# Editing a minibinder against a fungal DUF423 protein

The target is a DUF423-domain-containing protein from the leotiomyceta, a group of fungi. Its binding site lies almost entirely on helices and is largely hydrophobic, with some polar side chains among the nonpolar ones.

Target sequence: MAPPFWTIGCIYGASSVMLGAFGAHGLKKHIADPQRIANWGTAAQYQLIHSAVLTLASVAAPQNTLAMGLLTAGMTMFSGSLYLLTLDPQRWKWMGPVTPIGGLCLIAGWGVLAWRGKLVVPRAH

The starting binder has 66 residues and meets this site with two helices.

Starting binder sequence: NEQLQIVQAFQQILQIIAQKVQQRLDEKEAEGDEDDEEEIARLKQILTAIKIEQFLLQIFEKFLQQ

Computed backbone of the complex, before any changes:
């Protein structure tokens, strides 16, 4: 069974490289606040790291769909909210609480990966 | 300018991937095979993730053009 997480991990990984390594240079022309630029960098870094973990988990623990779902949702919420808040804080200010919730989802995802033998479907054969 | 071109190229790649995923999804739904239900769900989840990325990139592209 090849759940969607390999493909999702690859797509999120590629976009994080584009957003962080290449796209961030465009921010400096429009954003003076170094904290907003730093938040963008954090968003790209966390997305890249956790997309790699997601891709690895899709092969190493393919039955652990809870962990992979938490990692996917956590990346979307954590990094996605930081990107939007960086680009237009006034429009997206309501996403402020989404960032820590996404972070908790990522933490839970790591926890579920650690406990896979007790809390999740057995490893792939 | 270079950043805008990179974003636009990535948007084109995502659009191609989305079109192929949608095409595969349409084929599987037309077949109606019970064994295809898992693949249909898989393709829908992939397409959702692509659409989320496309939404973010549209906002980022407009930001870079201002």

All structures here are computed, and each effect comes from comparing predicted interfaces rather than from measurement. Every design is made from the running best and judged against it, beginning with the starting binder.

## 1. Positions 10 and 56

Is binding predicted to be tighter or looser after F to G at position 10 and L to I at position 56?

Result: Much looser. In the running best, F10 on the binder's first helix covers target A14, S15 and M18, while L56 on its second helix rests against target Y83. The edited binder has no reliable pose. Glycine removes the ring and tends to destabilize helices, which makes it the likelier cause, but the pair does not separate the edits.

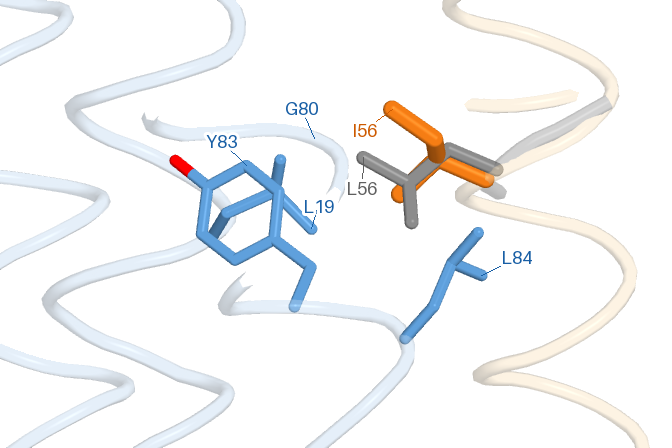
The edit L to I at position 56 near target L19, Y83 and L84, with the old side chain gray, the new one orange and target residues blue. Dashes in these pictures mark polar contacts in a single prediction; only those that persist from model to model count as bonds in the text.

## 2. Positions 7 and 55

Are V to I at position 7 and F to M at position 55 expected to gain affinity?

Result: No, predicted affinity falls sharply. Binder V7 lies against target M18, and binder F55 against target W92. Both replacements stay hydrophobic, yet the model cannot place the binder with confidence. Crowding at position 7 or the loss of ring-to-ring packing at position 55 could be responsible.

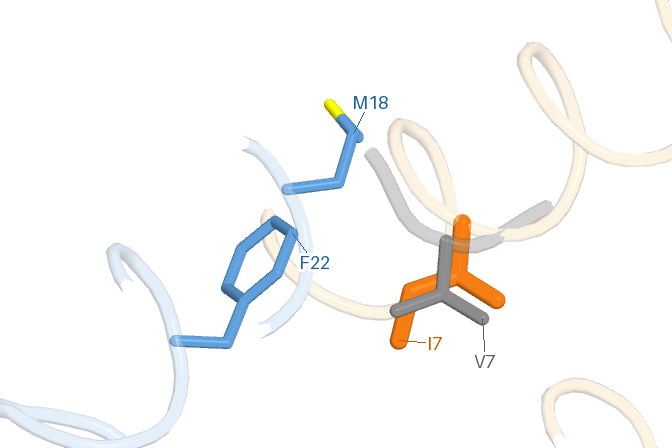
The edit V to I at position 7, with target M18 and F22.

## 3. Position 63

Can F to H at position 63 be regarded as beneficial for predicted engagement of the target?

Result: No, it is strongly detrimental. Near the end of the binder's second helix, F63 nestles among target L27, H30, I31 and L87. With histidine, no dependable pose emerges. Its smaller, more polar ring is probably a poor match for these mostly greasy neighbors.

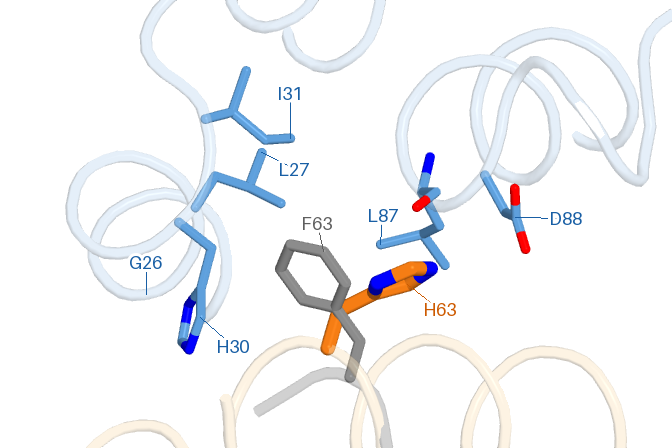
The edit F to H at position 63, overlaid on the earlier design's pose, with target L27, H30, I31 and L87.

## 4. Positions 45 and 66

Does the model bind tighter or looser after Q to N at position 45 and Q to V at position 66?

Result: Far looser, with no trustworthy pose. Binder Q45 touches target P4, and the terminal binder Q66 makes a backbone hydrogen bond to target H30. Asparagine is shorter and less suited to helices than glutamine, while valine could in principle keep a backbone bond. These contacts do little to explain so large a drop.

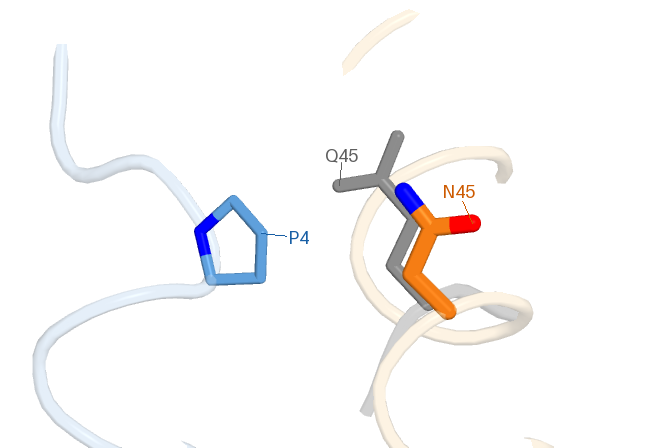
The edit Q to N at position 45, overlaid on the earlier design's pose, with target P4.

## 5. Positions 3 and 63

Do Q to V at position 3 and F to L at position 63 give a predicted gain of affinity?

Result: No, they reduce it greatly in the model, and the binder's placement becomes uncertain. Binder Q3 leans on target H25, and valine is shorter and nonpolar. Leucine keeps position 63 hydrophobic but may not fill the space between target L27, I31 and L87. That would fit design 3, although either edit could be at fault.

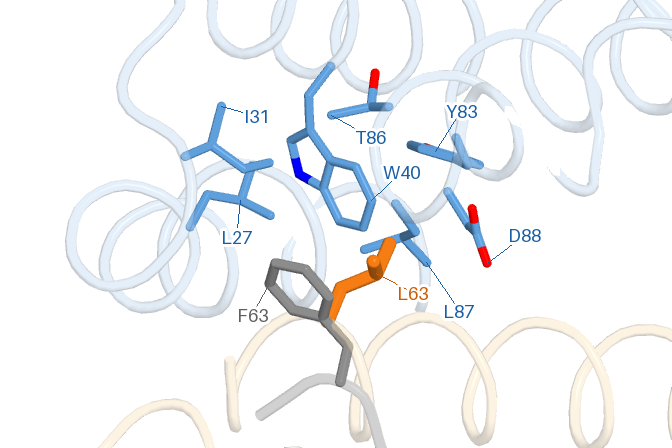
The edit F to L at position 63, overlaid on the earlier design's pose, with target L27, I31, W40 and L87.

## 6. Position 42

Is R to I at position 42 expected to benefit engagement of the target?

Result: No, the prediction is much worse. Binder R42, on the second helix, lies over target P3 and P4 and hydrogen bonds to the backbone of target A2. Isoleucine leaves no convincing pose to inspect. A branched, nonpolar side chain may suit this spot near the target's N-terminus poorly.

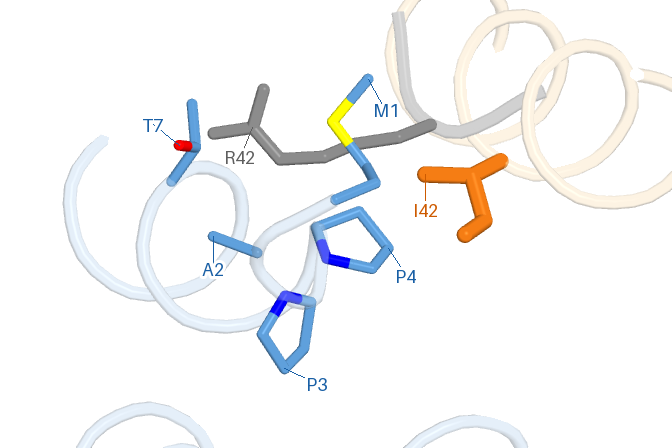
The edit R to I at position 42, with target A2, P3 and P4.

## 7. Positions 38 and 53

Should we expect tighter or looser binding after E to V at position 38 and E to L at position 53?

Result: Much looser in the prediction, which settles on no clear pose. Binder E38 only grazes target M1, whereas binder E53 sits against target Y12 and hydrogen bonds to target S15. Leucine cannot make that bond, so position 53 is the stronger suspect, though it is not tested alone.

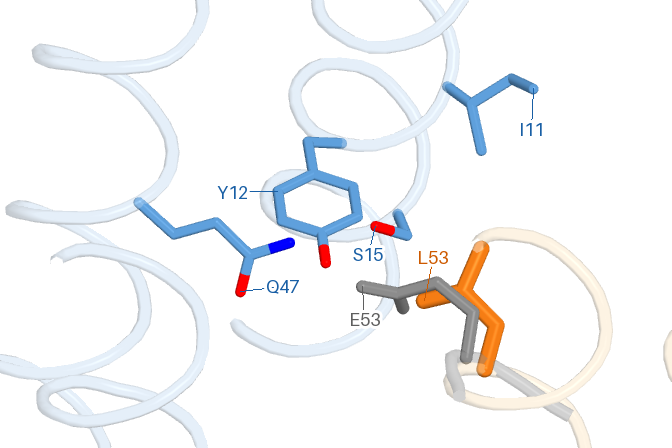
The edit E to L at position 53, with target Y12, S15 and Q47.

## 8. Positions 10 and 52

Does computed affinity rise with F to N at position 10 and I to V at position 52?

Result: No, it drops steeply, and the model loses confidence in the complex. Asparagine puts a small polar group where the binder's ring covered target A14, S15 and M18. Valine trims the side chain that meets target T76. The result echoes design 1, but again a second edit clouds the role of F10.

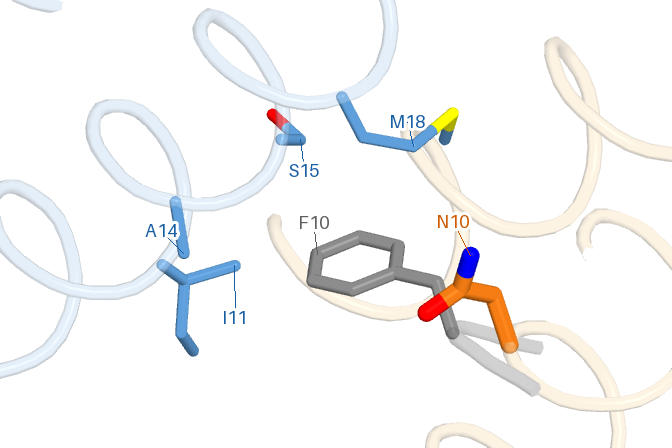
The edit F to N at position 10, with target A14, S15 and M18.

## 9. Position 42

Does R to D at position 42 benefit modelled engagement of the target?

Result: Yes, it is beneficial, and this design becomes the running best. Binder D42 still touches target P4 but gives up arginine's contact with target P3 and its hydrogen bond to target A2. Binder Q45 also slips off target P4.

These losses do not explain the gain, but they suggest that the missing hydrogen bond is not what hurts design 6. Both arginine and aspartate are charged, so polarity may matter here, with the short acidic side chain favored.

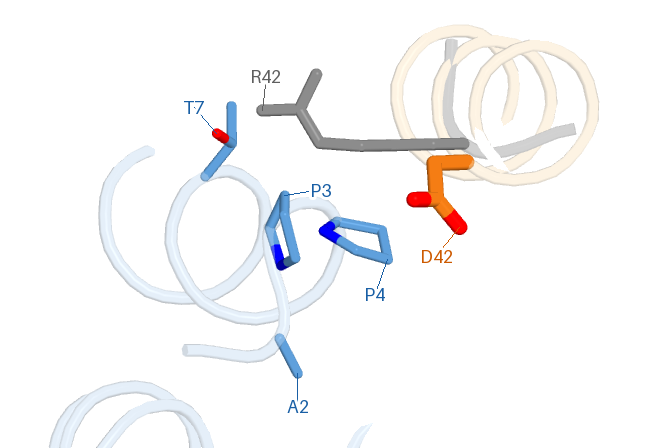
The edit R to D at position 42, with target A2, P3 and P4.

## 10. Position 10

Is predicted binding tighter or looser after F to M at position 10?

Result: Far looser. Binder M10 keeps contact with target A14 and S15 but no longer reaches target M18, and binder I59 parts from target W92. This time position 10 changes alone. Together with the glycine and asparagine designs, it suggests that the patch needs a broad ring, and that hydrophobicity is not enough.

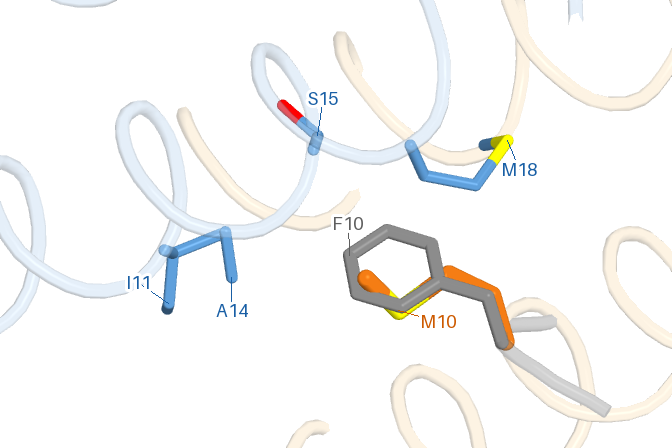
The edit F to M at position 10, with target A14, S15 and M18.

## 11. Position 6

Is I to L at position 6 a gain-of-affinity edit in the model?

Result: No, predicted affinity is about the same, and the edit is not kept. In the running best, binder I6 touches target M18 and F22, and the equally sized leucine does likewise. Binder I59 again loses target W92, so that loss alone is unlikely to explain design 10.

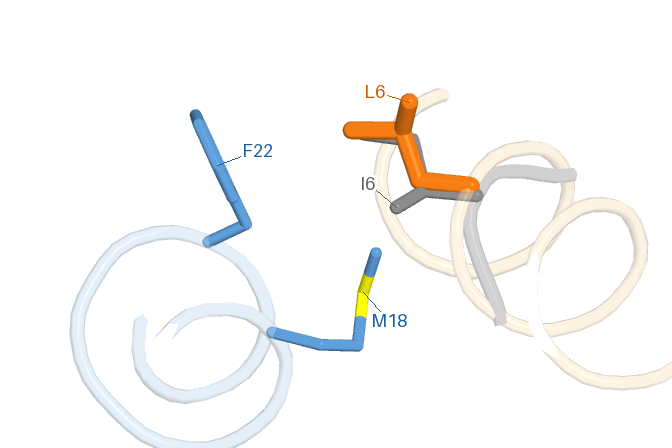
The edit I to L at position 6, with target M18 and F22.

## 12. Position 63

Can F to N at position 63 be expected to help the binder engage the target?

Result: No, it is predicted to be highly detrimental, and no credible pose remains. A small amide probably cannot replace the phenyl ring among target L27, H30, I31 and L87. As with histidine, a single edit at this position is enough to undermine the modelled complex.

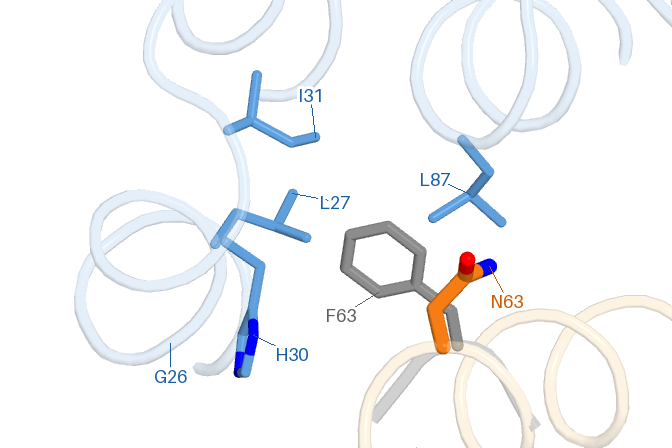
The edit F to N at position 63, with target L27, H30, I31 and L87.

## 13. Position 14

Is computed binding tighter or looser after L to K at position 14?

Result: Much looser, with the pose unresolved. Binder L14, on the first helix, merely brushes target I11, too slight a contact to explain the drop. Lysine may bring a charge into nonpolar surroundings or disturb packing between the binder's own helices.

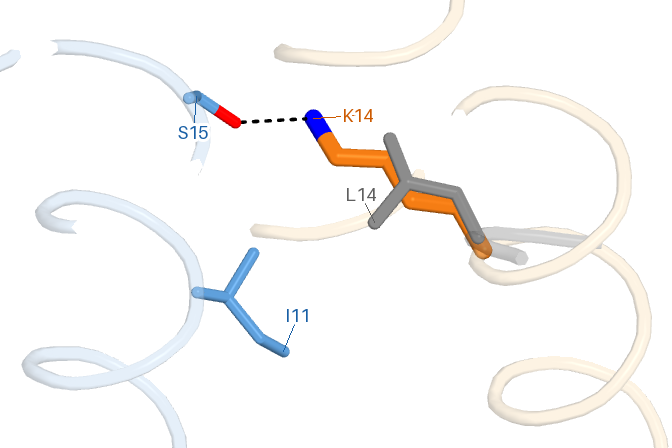
The edit L to K at position 14, with target I11 and S15.

## 14. Position 56

Is L to N at position 56 predicted to raise affinity?

Result: No, it lowers predicted affinity substantially. Where binder L56 presses on target Y83, asparagine only skims target G80, Y83 and L84. Elsewhere, binder E53 gains a hydrogen bond to target Q47, binder F55 reaches target L84 and binder L57 reaches target L19, while binder I59 leaves target W92. The additions apparently cannot make up for losing hydrophobic packing at position 56.

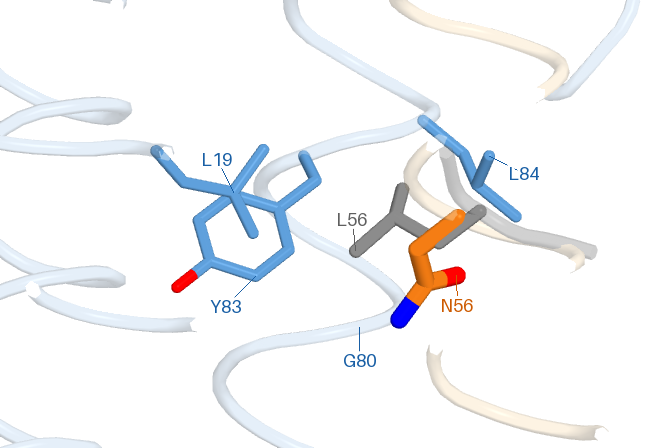
The edit L to N at position 56, with target G80, Y83 and L84.

## 15. Positions 3 and 6

Are Q to D at position 3 and I to F at position 6 beneficial for predicted engagement?

Result: Yes, they are, and both join D42 in the running best. Binder D3 keeps glutamine's contact with target H25, and adds packing and a hydrogen bond to the backbone of target G26, plus a salt bridge with target K29. Binder F6 stays against target F22 but lets go of target M18, and binder F60 picks up target L27. Charge pairing and aromatic packing are both plausible contributors, and neither edit is isolated.

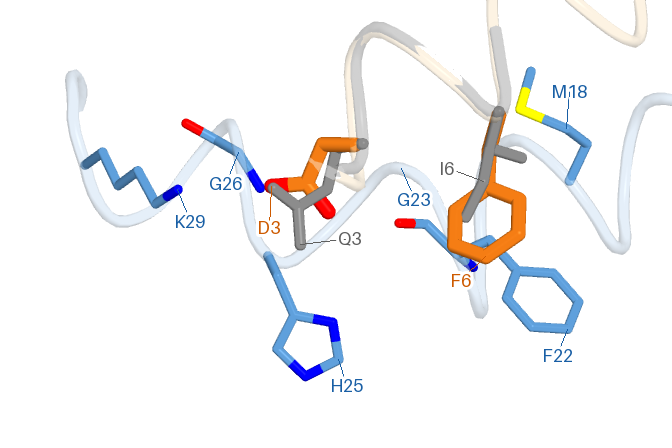
The edits Q to D at position 3 and I to F at position 6, with target F22, H25, G26 and K29.

## 16. Positions 14 and 56

Is modelled binding tighter or looser after L to Y at position 14 and L to I at position 56?

Result: Neither, really, so the running best stands. Unlike the leucine it replaces, binder Y14 packs against target I11 and S15 and hydrogen bonds to their backbones. Binder I56 keeps target Y83 and adds target L84. Binder E53, F55 and I59 gain contacts with target Q47, L84 and L87 respectively, but binder D3 loses its hydrogen bond to target G26 and binder I59 loses target W92.

Gains and losses may cancel. Isoleucine at position 56 seems tolerable here, which points further toward the glycine as the problem in design 1.

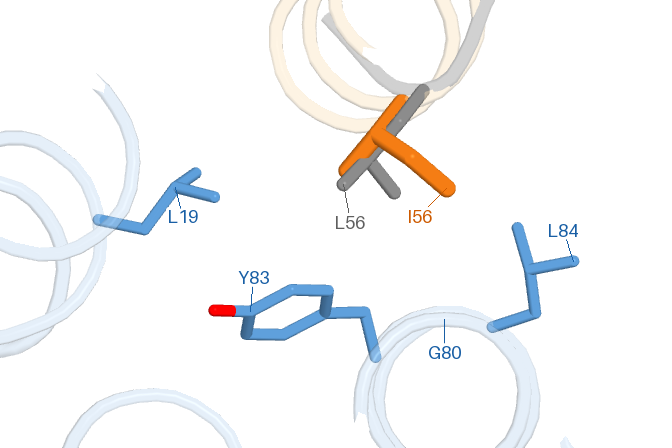
The edit L to I at position 56, with target Y83 and L84.

## 17. Positions 52 and 59

Do I to F at position 52 and I to A at position 59 improve computed affinity?

Result: No, it is essentially unchanged, and neither edit is kept. Binder F52 extends the old contact with target T76 to target G80. Binder A59 barely reaches target L84 and L87, whereas isoleucine rests on target L84 and W92. Binder F55 and L56 now meet target L84, and binder E53 bonds to target Q47, while binder D3 loses its packing on target G26. Added packing may offset the smaller alanine, or both positions may simply be tolerant.

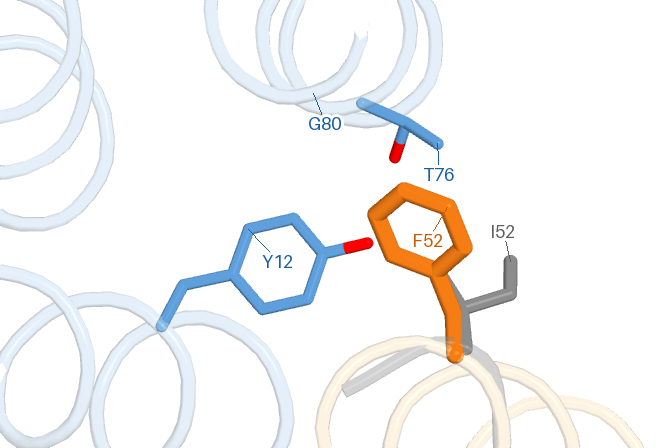
The edit I to F at position 52, with target Y12, T76 and G80.

## The best design overall

Design 15 is the best, with a confidently modelled interface and far better predicted binding than the starting binder. It carries Q to D at position 3, I to F at position 6 and R to D at position 42.

Final binder sequence: NEDLQFVQAFQQILQIIAQKVQQRLDEKEAEGDEDDEEEIADLKQILTAIKIEQFLLQIFEKFLQQ

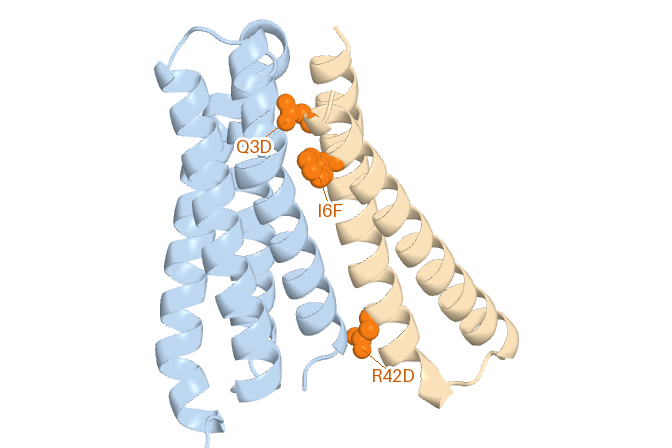
The whole final complex, with the target pale blue, the binder pale orange and the side chains that differ from the start as orange spheres.

## What this target wants from a binder

The predictions favor a hydrophobic face anchored by phenylalanines: binder F10 over target A14, S15 and M18, and binder F63 among target L27, H30, I31 and L87. Binder position 56 favors leucine, or possibly isoleucine, against target Y83. Binder F60 also packs extensively, against target L19, G23, L27, W40 and L87, although it is never edited.

Near the ends of the interface, the predictions favor aspartate at binder position 42 beside target P4, and the combination of binder D3 near target K29 with binder F6 against target F22. Binder E53 and its hydrogen bond to target S15 look worth keeping, though the evidence comes from a paired edit.

The predictions argue against smaller or polar replacements for binder F10 and F63, and against asparagine at binder position 56, lysine at 14 and isoleucine at 42. Binder positions 6, 52 and 59 appear to allow some variation, but extra contacts alone do not reliably improve predicted binding.